# Side-chain replacements in a minibinder against ComFB

A binder to this site on the late competence development protein ComFB must cover nonpolar helix and loop surfaces while accommodating the charged groups beside them, which are costly to remove from water.

Target sequence: MIRNYIELTVEETVDDVIQKYKEKNPNTCTCARCRLDTMAIALNNLPTRYVVTNEGEIYTKVAMDLVGGRAQIVAAILNAIKIVQSNPRH

Starting 70-residue minibinder: SNVDIRKFDVLMYEIVDNDIILAIVIDKKGRYAVLEIDVKKGTLRPVAFDSFRDAMRYMRRRKREIEAAN

In silico complex, binder last:
């Protein structure tokens, strides 16, 4: 099975970054549309990293090809939140 | 002493002034670093430490410096 490791990691991480951002920006919209828009923008600004999985193993080594690993993914999500919150769809 | 930032686990992070991420990371050899990521400039600056306590102390000082500059 082929999976995009970057997409999986963003999906695991996006809610924590949104909540940390909302702590300092109380008017942050957390609706499902804003969440999906945030993920989409973040993913479009990150490289893809497709991996072959063997029954749910092996993801951590692929993430280490990014400078700073998960820290760069957090940074892409933060940038995406700022874009979405400056142009809300609702 | 030379930290490979591509192999780090993120232990914690803070968002400072909506534009800066300060993250404490640890590699597989137990070495610590603080990553300062400026999302506006697209820069990443690592600083290495031998312990979590030293990394935390640096991160708190760095946070105060960033907040004071803005």
């Amino acid at each position: 099975m082929i999976r995009n490791y970057i997409e999986l990691t963003v999906e695991e991480t996006v809610d924590d970054v949104i909540q940390k951002y909302k702590e300092k920006n109380p008017n942050t919209c957390t609706c499902a549309r804003c969440r999906l828009d945030t993920m989409a923008i973040a993913l479009n600004n990150l490289p893809t990293r497709y991996v072959v999985t063997n029954e749910g193993e092996i993801y951590t080594k692929v993430a280490m090809d990014l400078v700073g690993g998960r820290a760069q993914i957090v940074a892409a999500i933060l940038n995406a939140i700022k874009i979405v919150q400056s142009n809300p769809r609702h | 002493s030379n930290v490979d930032i591509r192999k780090f686990d993120v232990l914690m992070y803070e968002i400072v002034d909506n534009d800066i991420i300060l993250a404490i990371v640890i590699d597989k050899k137990g070495r610590y670093a603080v990553l300062e990521i400026d999302v506006k400039k697209g820069t990443l600056r690592p600083v290495a430490f031998d312990s979590f306590r030293d990394a935390m102390r640096y991160m708190r000082r760095r946070k105060r410096e960033i907040e004071a500059a803005n």

All structures and binding effects here are computed, not measured. Each design is made from the best so far, called the reference, and its replacements carry forward only if it becomes the new reference.

1. V25M replaces a valine in the binder's second strand that has no stable target contact. Predicted recognition of the target improves, and this design becomes the reference. M25 and binder I5 now both rest against target G68. The longer methionine probably reaches backbone that glycine leaves exposed.

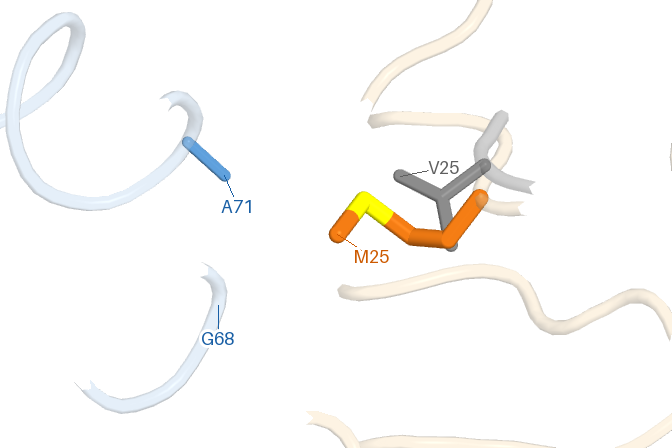
V25M near target G68 and A71, with the old side chain gray, the new one orange and target residues blue. Here and below, any dashes link polar atoms that lie close in one sampled model; only those that persist from model to model count as bonds in the text.

2. D19G removes a loop carboxylate that forms a salt bridge with target K82. The modelled variant looks like a far worse binder than the reference. It cannot be placed reliably on the target, perhaps because glycine both forfeits the charge pair and loosens the loop.

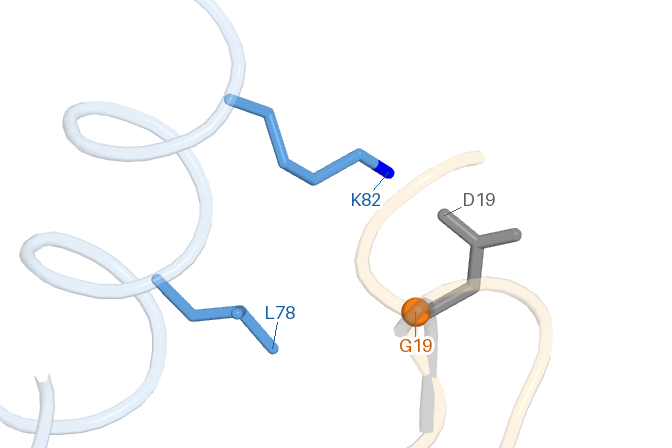
D19G laid onto the earlier pose, with target L78 and K82.

3. D17T replaces a first-strand aspartate that grazes target K24. Predicted binding improves, making this the reference. T17 has no lasting contact, but binder I15 gains packing against target Y21, so the benefit may be indirect.

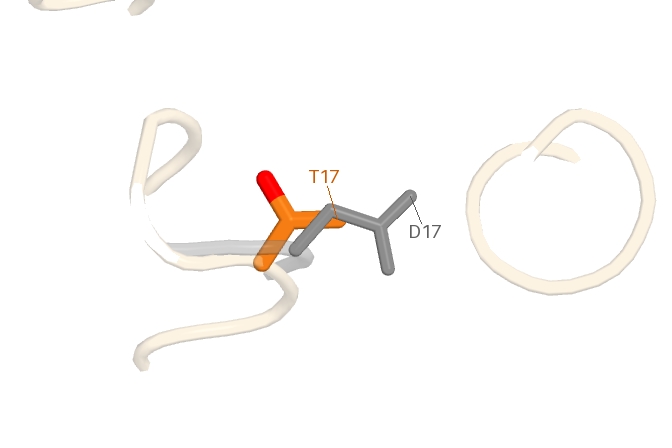
D17T, with no target residue close enough to draw.

4. Y13N and N18S shorten two side chains. Binder Y13 hydrogen-bonds to target D16 and lies against K20 and V74, while binder N18 meets target Y21 and hydrogen-bonds to N25. The pair is predicted to be strongly affinity-lowering. No reliable binding arrangement emerges. The shorter residues probably miss their partners, though their effects cannot be separated.

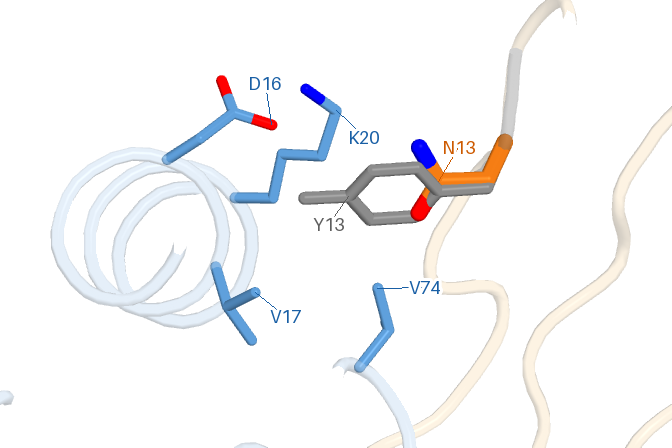
Y13N laid onto the earlier pose, with target D16, V17, K20 and V74.

5. D9L replaces a first-strand aspartate that contacts target V67 and pairs with R70, and L35Y enlarges a third-strand leucine that skims target A71. Introducing both decreases predicted affinity. The binder shifts: L9 only brushes target R70, Y35 meets target G68, and M25 reaches target A71. The lost salt bridge may contribute, as may repulsion where binder K40 now approaches target K82.

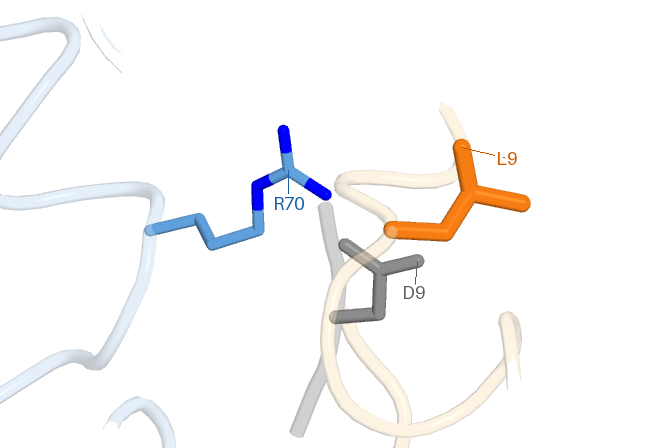
D9L near target R70, with the old binder laid onto the new pose.

6. R6V changes a first-helix residue lightly touching target V67 and G68, and Y13F removes the hydroxyl bonded to target D16. Computed recognition is far poorer than in the reference. F13 packs against target D16, V17, K20 and V74, while V6 skims the loop around target V67. Ring packing probably cannot substitute for the hydrogen bond, although R6V may share the cost.

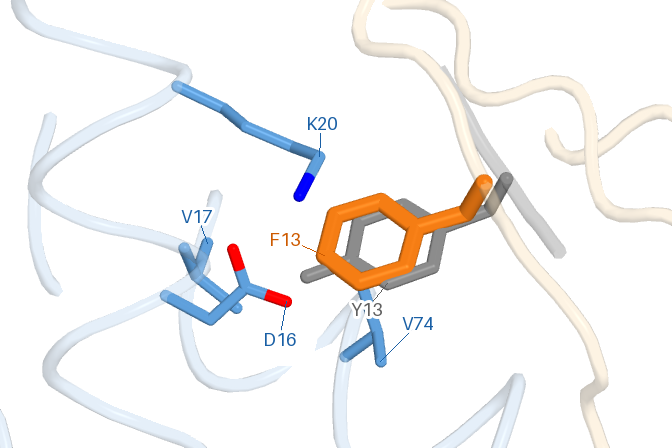
Y13F with target D16, V17, K20 and V74.

7. D9Y replaces the partner of target V67 and R70, and K28M changes a loop lysine grazing target M64. This design looks like a much worse binder in the prediction. It sits differently on the target, and neither new residue holds a contact, suggesting that D9 helps orient the binder.

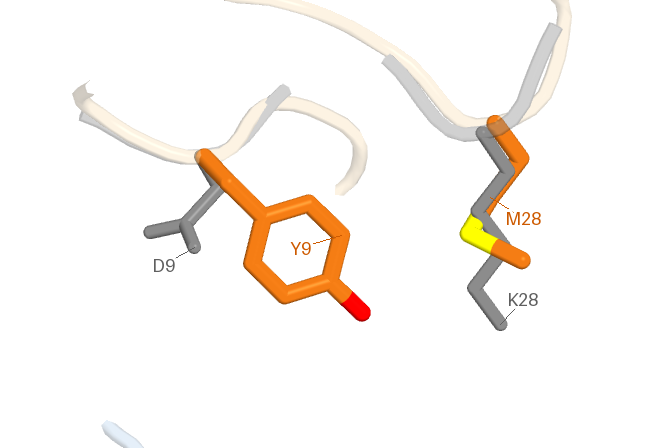
D9Y and K28M, with the old binder laid onto the new pose and no target residue near enough to draw.

8. F8Y alters a loop residue whose backbone hydrogen-bonds to that of target G68, and D9P removes the salt bridge to target R70. Expected binding is greatly reduced. The binder shifts, with Y8 against target Y59 and A63 and P9 disengaged. Proline may distort the start of the strand, but its effect is not isolated.

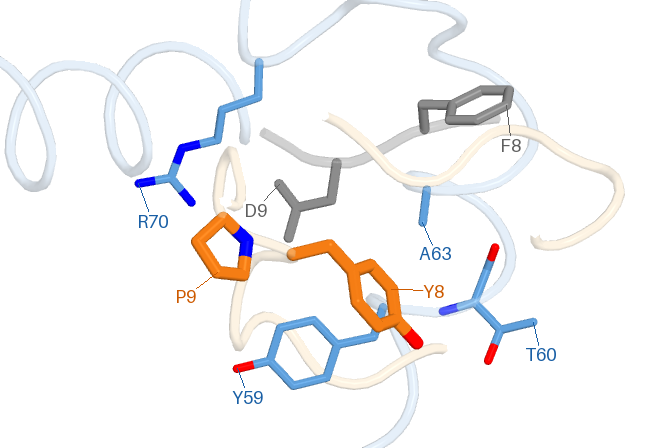
F8Y and D9P with target Y59, T60, A63 and R70, the old binder laid onto the new pose.

9. I37F enlarges a third-strand residue resting on target A71. The variant is classed as affinity-lowering in the computation. F37 touches both target A71 and A75, so the contacts do not explain the decline.

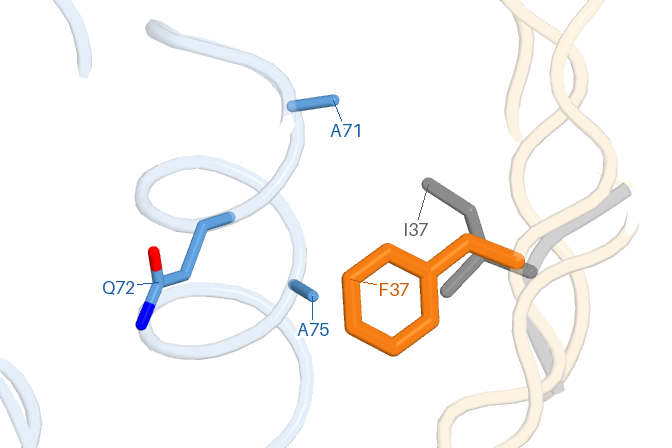
I37F with target A71, Q72 and A75.

10. I5L changes a first-helix residue sharing a backbone hydrogen bond with target G68, and A23F enlarges a second-strand alanine with no stable contact. Introducing both increases predicted affinity, giving a new reference. L5 meets target V67, F23 covers target A71 and V74, and binder M25 also reaches A71, although I15 loses target L78. Added nonpolar burial is a plausible cause, attributable to either replacement or both.

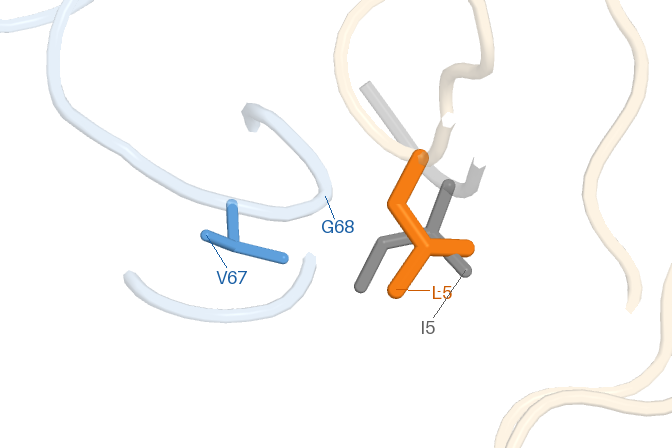
I5L with target V67 and G68.

11. D19R reverses the charge paired with target K82. Modelled recognition is poorer than in the reference. R19 merely brushes target L78. Together with D19G, this suggests that the negative charge itself is useful.

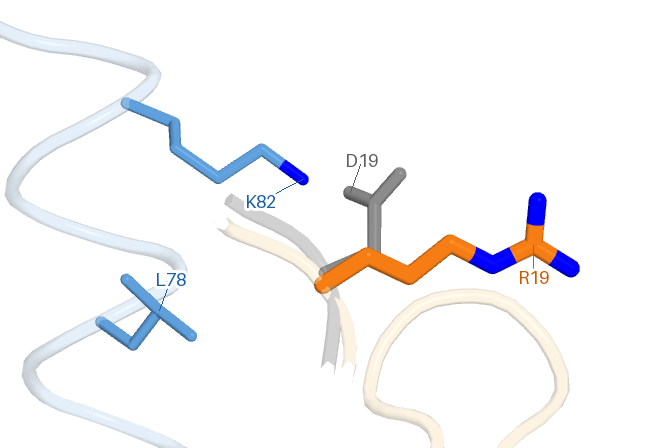
D19R with target L78 and K82.

12. R6Y replaces an arginine skimming target M64 and L66, and V39N a loop valine lying against target A75 and L78. The modelled variant looks like a better binder and becomes the reference. Y6 only grazes target M64, while N39 packs against target A75 and hydrogen-bonds to its backbone. Binder I15 regains target L78. The added bond may explain the gain, but neither replacement is tested alone.

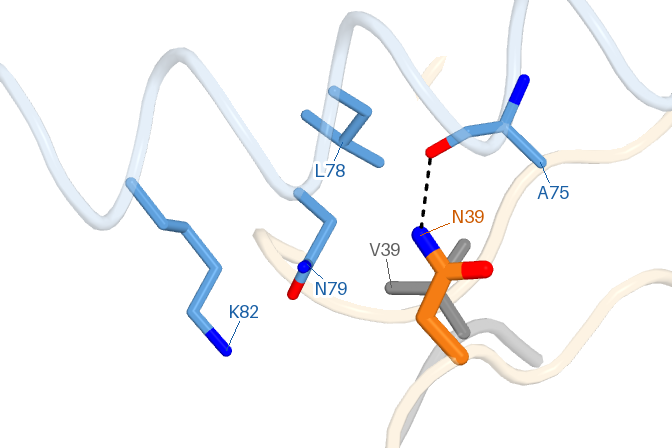
V39N with target A75, L78, N79 and K82.

13. L35I moves the branch point of a side chain in marginal contact with target A71. Predicted binding is sharply reduced. No dependable placement is found. So slight a contact does not explain this result, which may reflect packing within the binder.

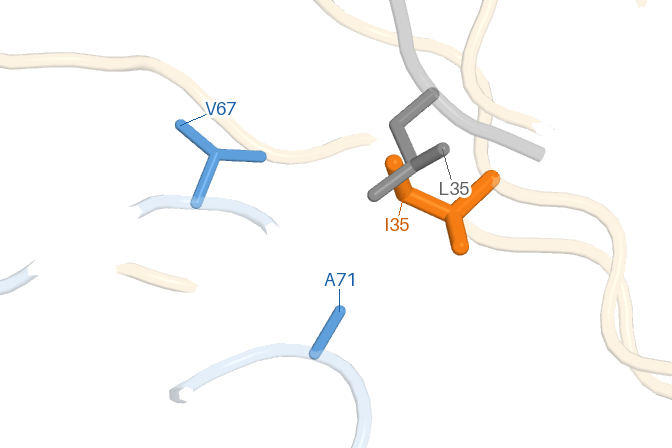
L35I with target V67 and A71.

14. K29E reverses the charge of a loop residue with no persistent target contact. The variant is predicted to be roughly affinity-preserving, and the reference stands. E29 is likewise unengaged, which probably explains the tolerance. Binder Y6 gains contact with target L66 without evident benefit.

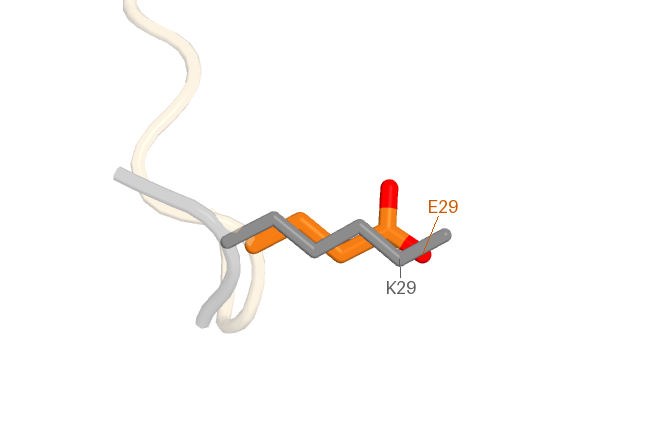
K29E, with no target residue close enough to draw.

15. M25Q puts an amide where methionine covers target G68 and A71. Introducing it greatly decreases computed affinity. The binder shifts and Q25 only skims target V67 and G68. Binder V10 loses target A71, while N39 gains target N79. Since valine and glutamine both fare worse than methionine, the position seems to need both reach and nonpolar character.

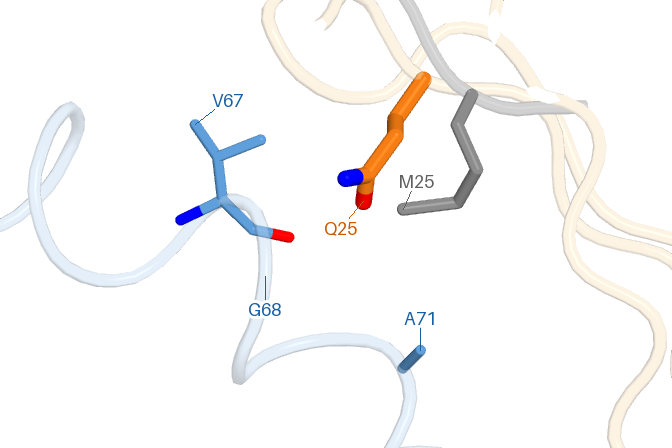
M25Q with target V67, G68 and A71.

16. L5P replaces the leucine against target V67, and N18Q lengthens a loop residue that contacts target Y21 and K82 and hydrogen-bonds to N25. Predicted recognition is far poorer. P5 disengages, Q18 bonds to target Y21 instead, and binder M25 loses target G68. A new salt bridge from binder E67 to target K24 does not compensate. Helix disruption by proline and the redirected amide could each contribute.

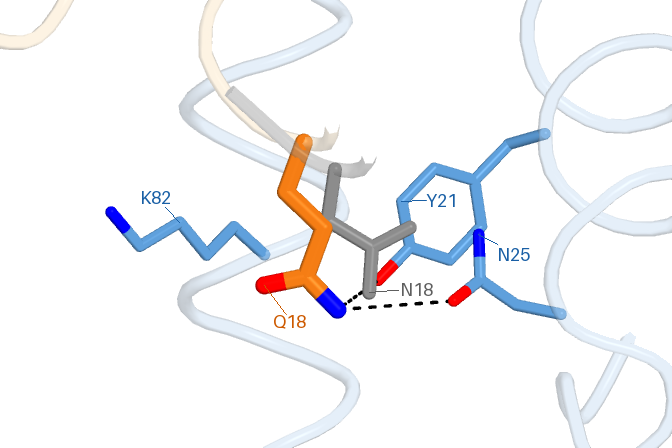
N18Q with target Y21, N25 and K82.

17. F8R replaces a ring grazing target G68 and G69, and D9E lengthens the aspartate, which now hydrogen-bonds to the backbone of target R70. The computed design looks like a much worse binder. In a shifted complex, R8 brushes target V67 and R70, E9 holds no contact, and binder V10 loses target A71. Charge alone may be insufficient at position 9, though F8R confounds the comparison.

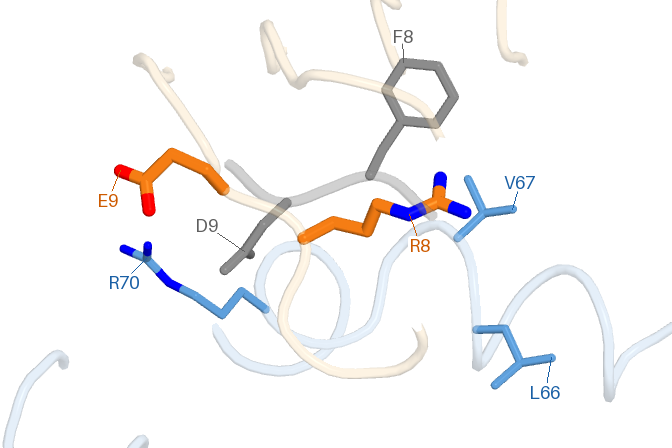
D9E and F8R with target L66, V67 and R70, the old binder laid onto the new pose.

18. S1K changes the unengaged first residue, and D9N neutralizes the aspartate bonded to the backbone of target R70. Expected binding is reduced. Neither new residue keeps a target contact. The lost bond is the likelier cause, since an amide is a weaker acceptor than a carboxylate, but S1K is not excluded.

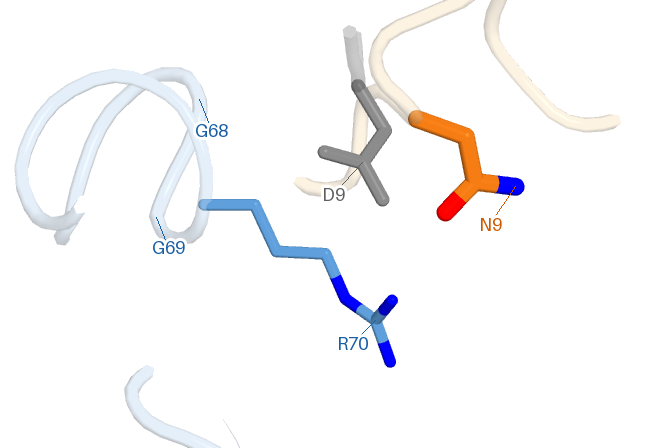
D9N with target G68, G69 and R70.

19. L5Y places an aromatic ring where leucine meets target V67. Introducing it greatly decreases predicted affinity. Y5 only grazes that valine and the binder shifts: Y6 meets target G69, I37 and L44 meet target Y50, and M25 leaves target G68. Tyrosine is probably too bulky for the original fit.

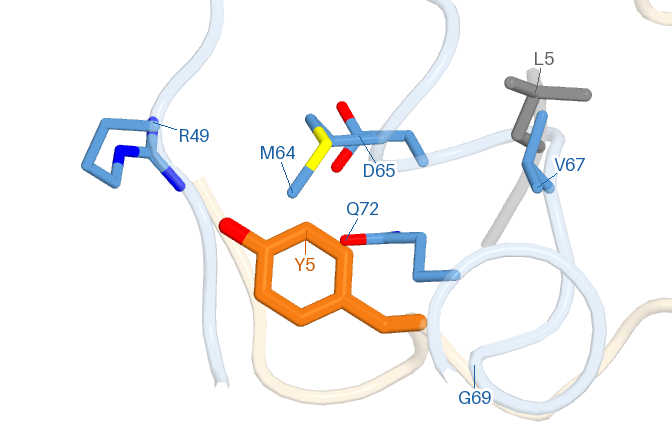
L5Y with target R49, M64, D65, V67, G69 and Q72, the old binder laid onto the new pose.

The best overall is design 12, which carries I5L, R6Y, D17T, A23F, V25M and V39N. It is predicted to bind far better than the start, and its interface is modelled with confidence.

Final sequence: SNVDLYKFDVLMYEIVTNDIILFIMIDKKGRYAVLEIDNKKGTLRPVAFDSFRDAMRYMRRRKREIEAAN

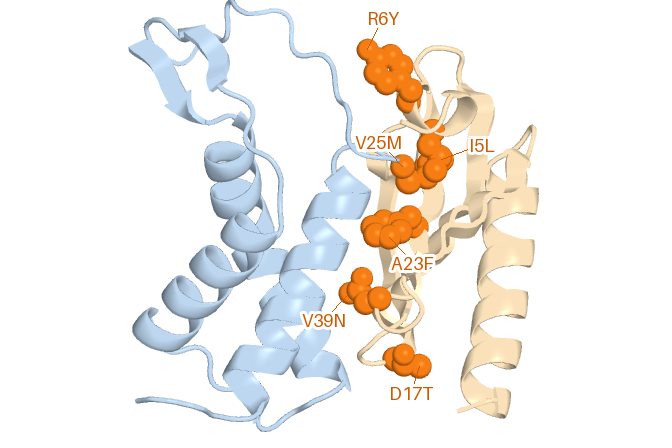
The final complex, with the target pale blue, the binder pale orange and side chains that differ from the start as orange spheres.

The predictions favor a nonpolar binder face fitted to target V67, G68, A71, V74, A75 and L78. Binder M25 and F23 supply reach toward the small glycine and alanine, while medium-sized aliphatic residues at binder positions 5, 10, 15, 21, 37 and 44 complete the packing.

Around this face they favor precisely placed polar groups: Y13 for target D16, N18 for target N25, D19 for target K82, and D9 and N39 for the backbones of target R70 and A75. Among these, only D19 is tested by single replacements.

They disfavor aromatic bulk at binder positions 5 and 37, a polar amide at 25, isoleucine in place of L35, and loss of the acid at 19. Every design that alters D9, Y13 or N18, including both that introduce proline, is also predicted to bind worse.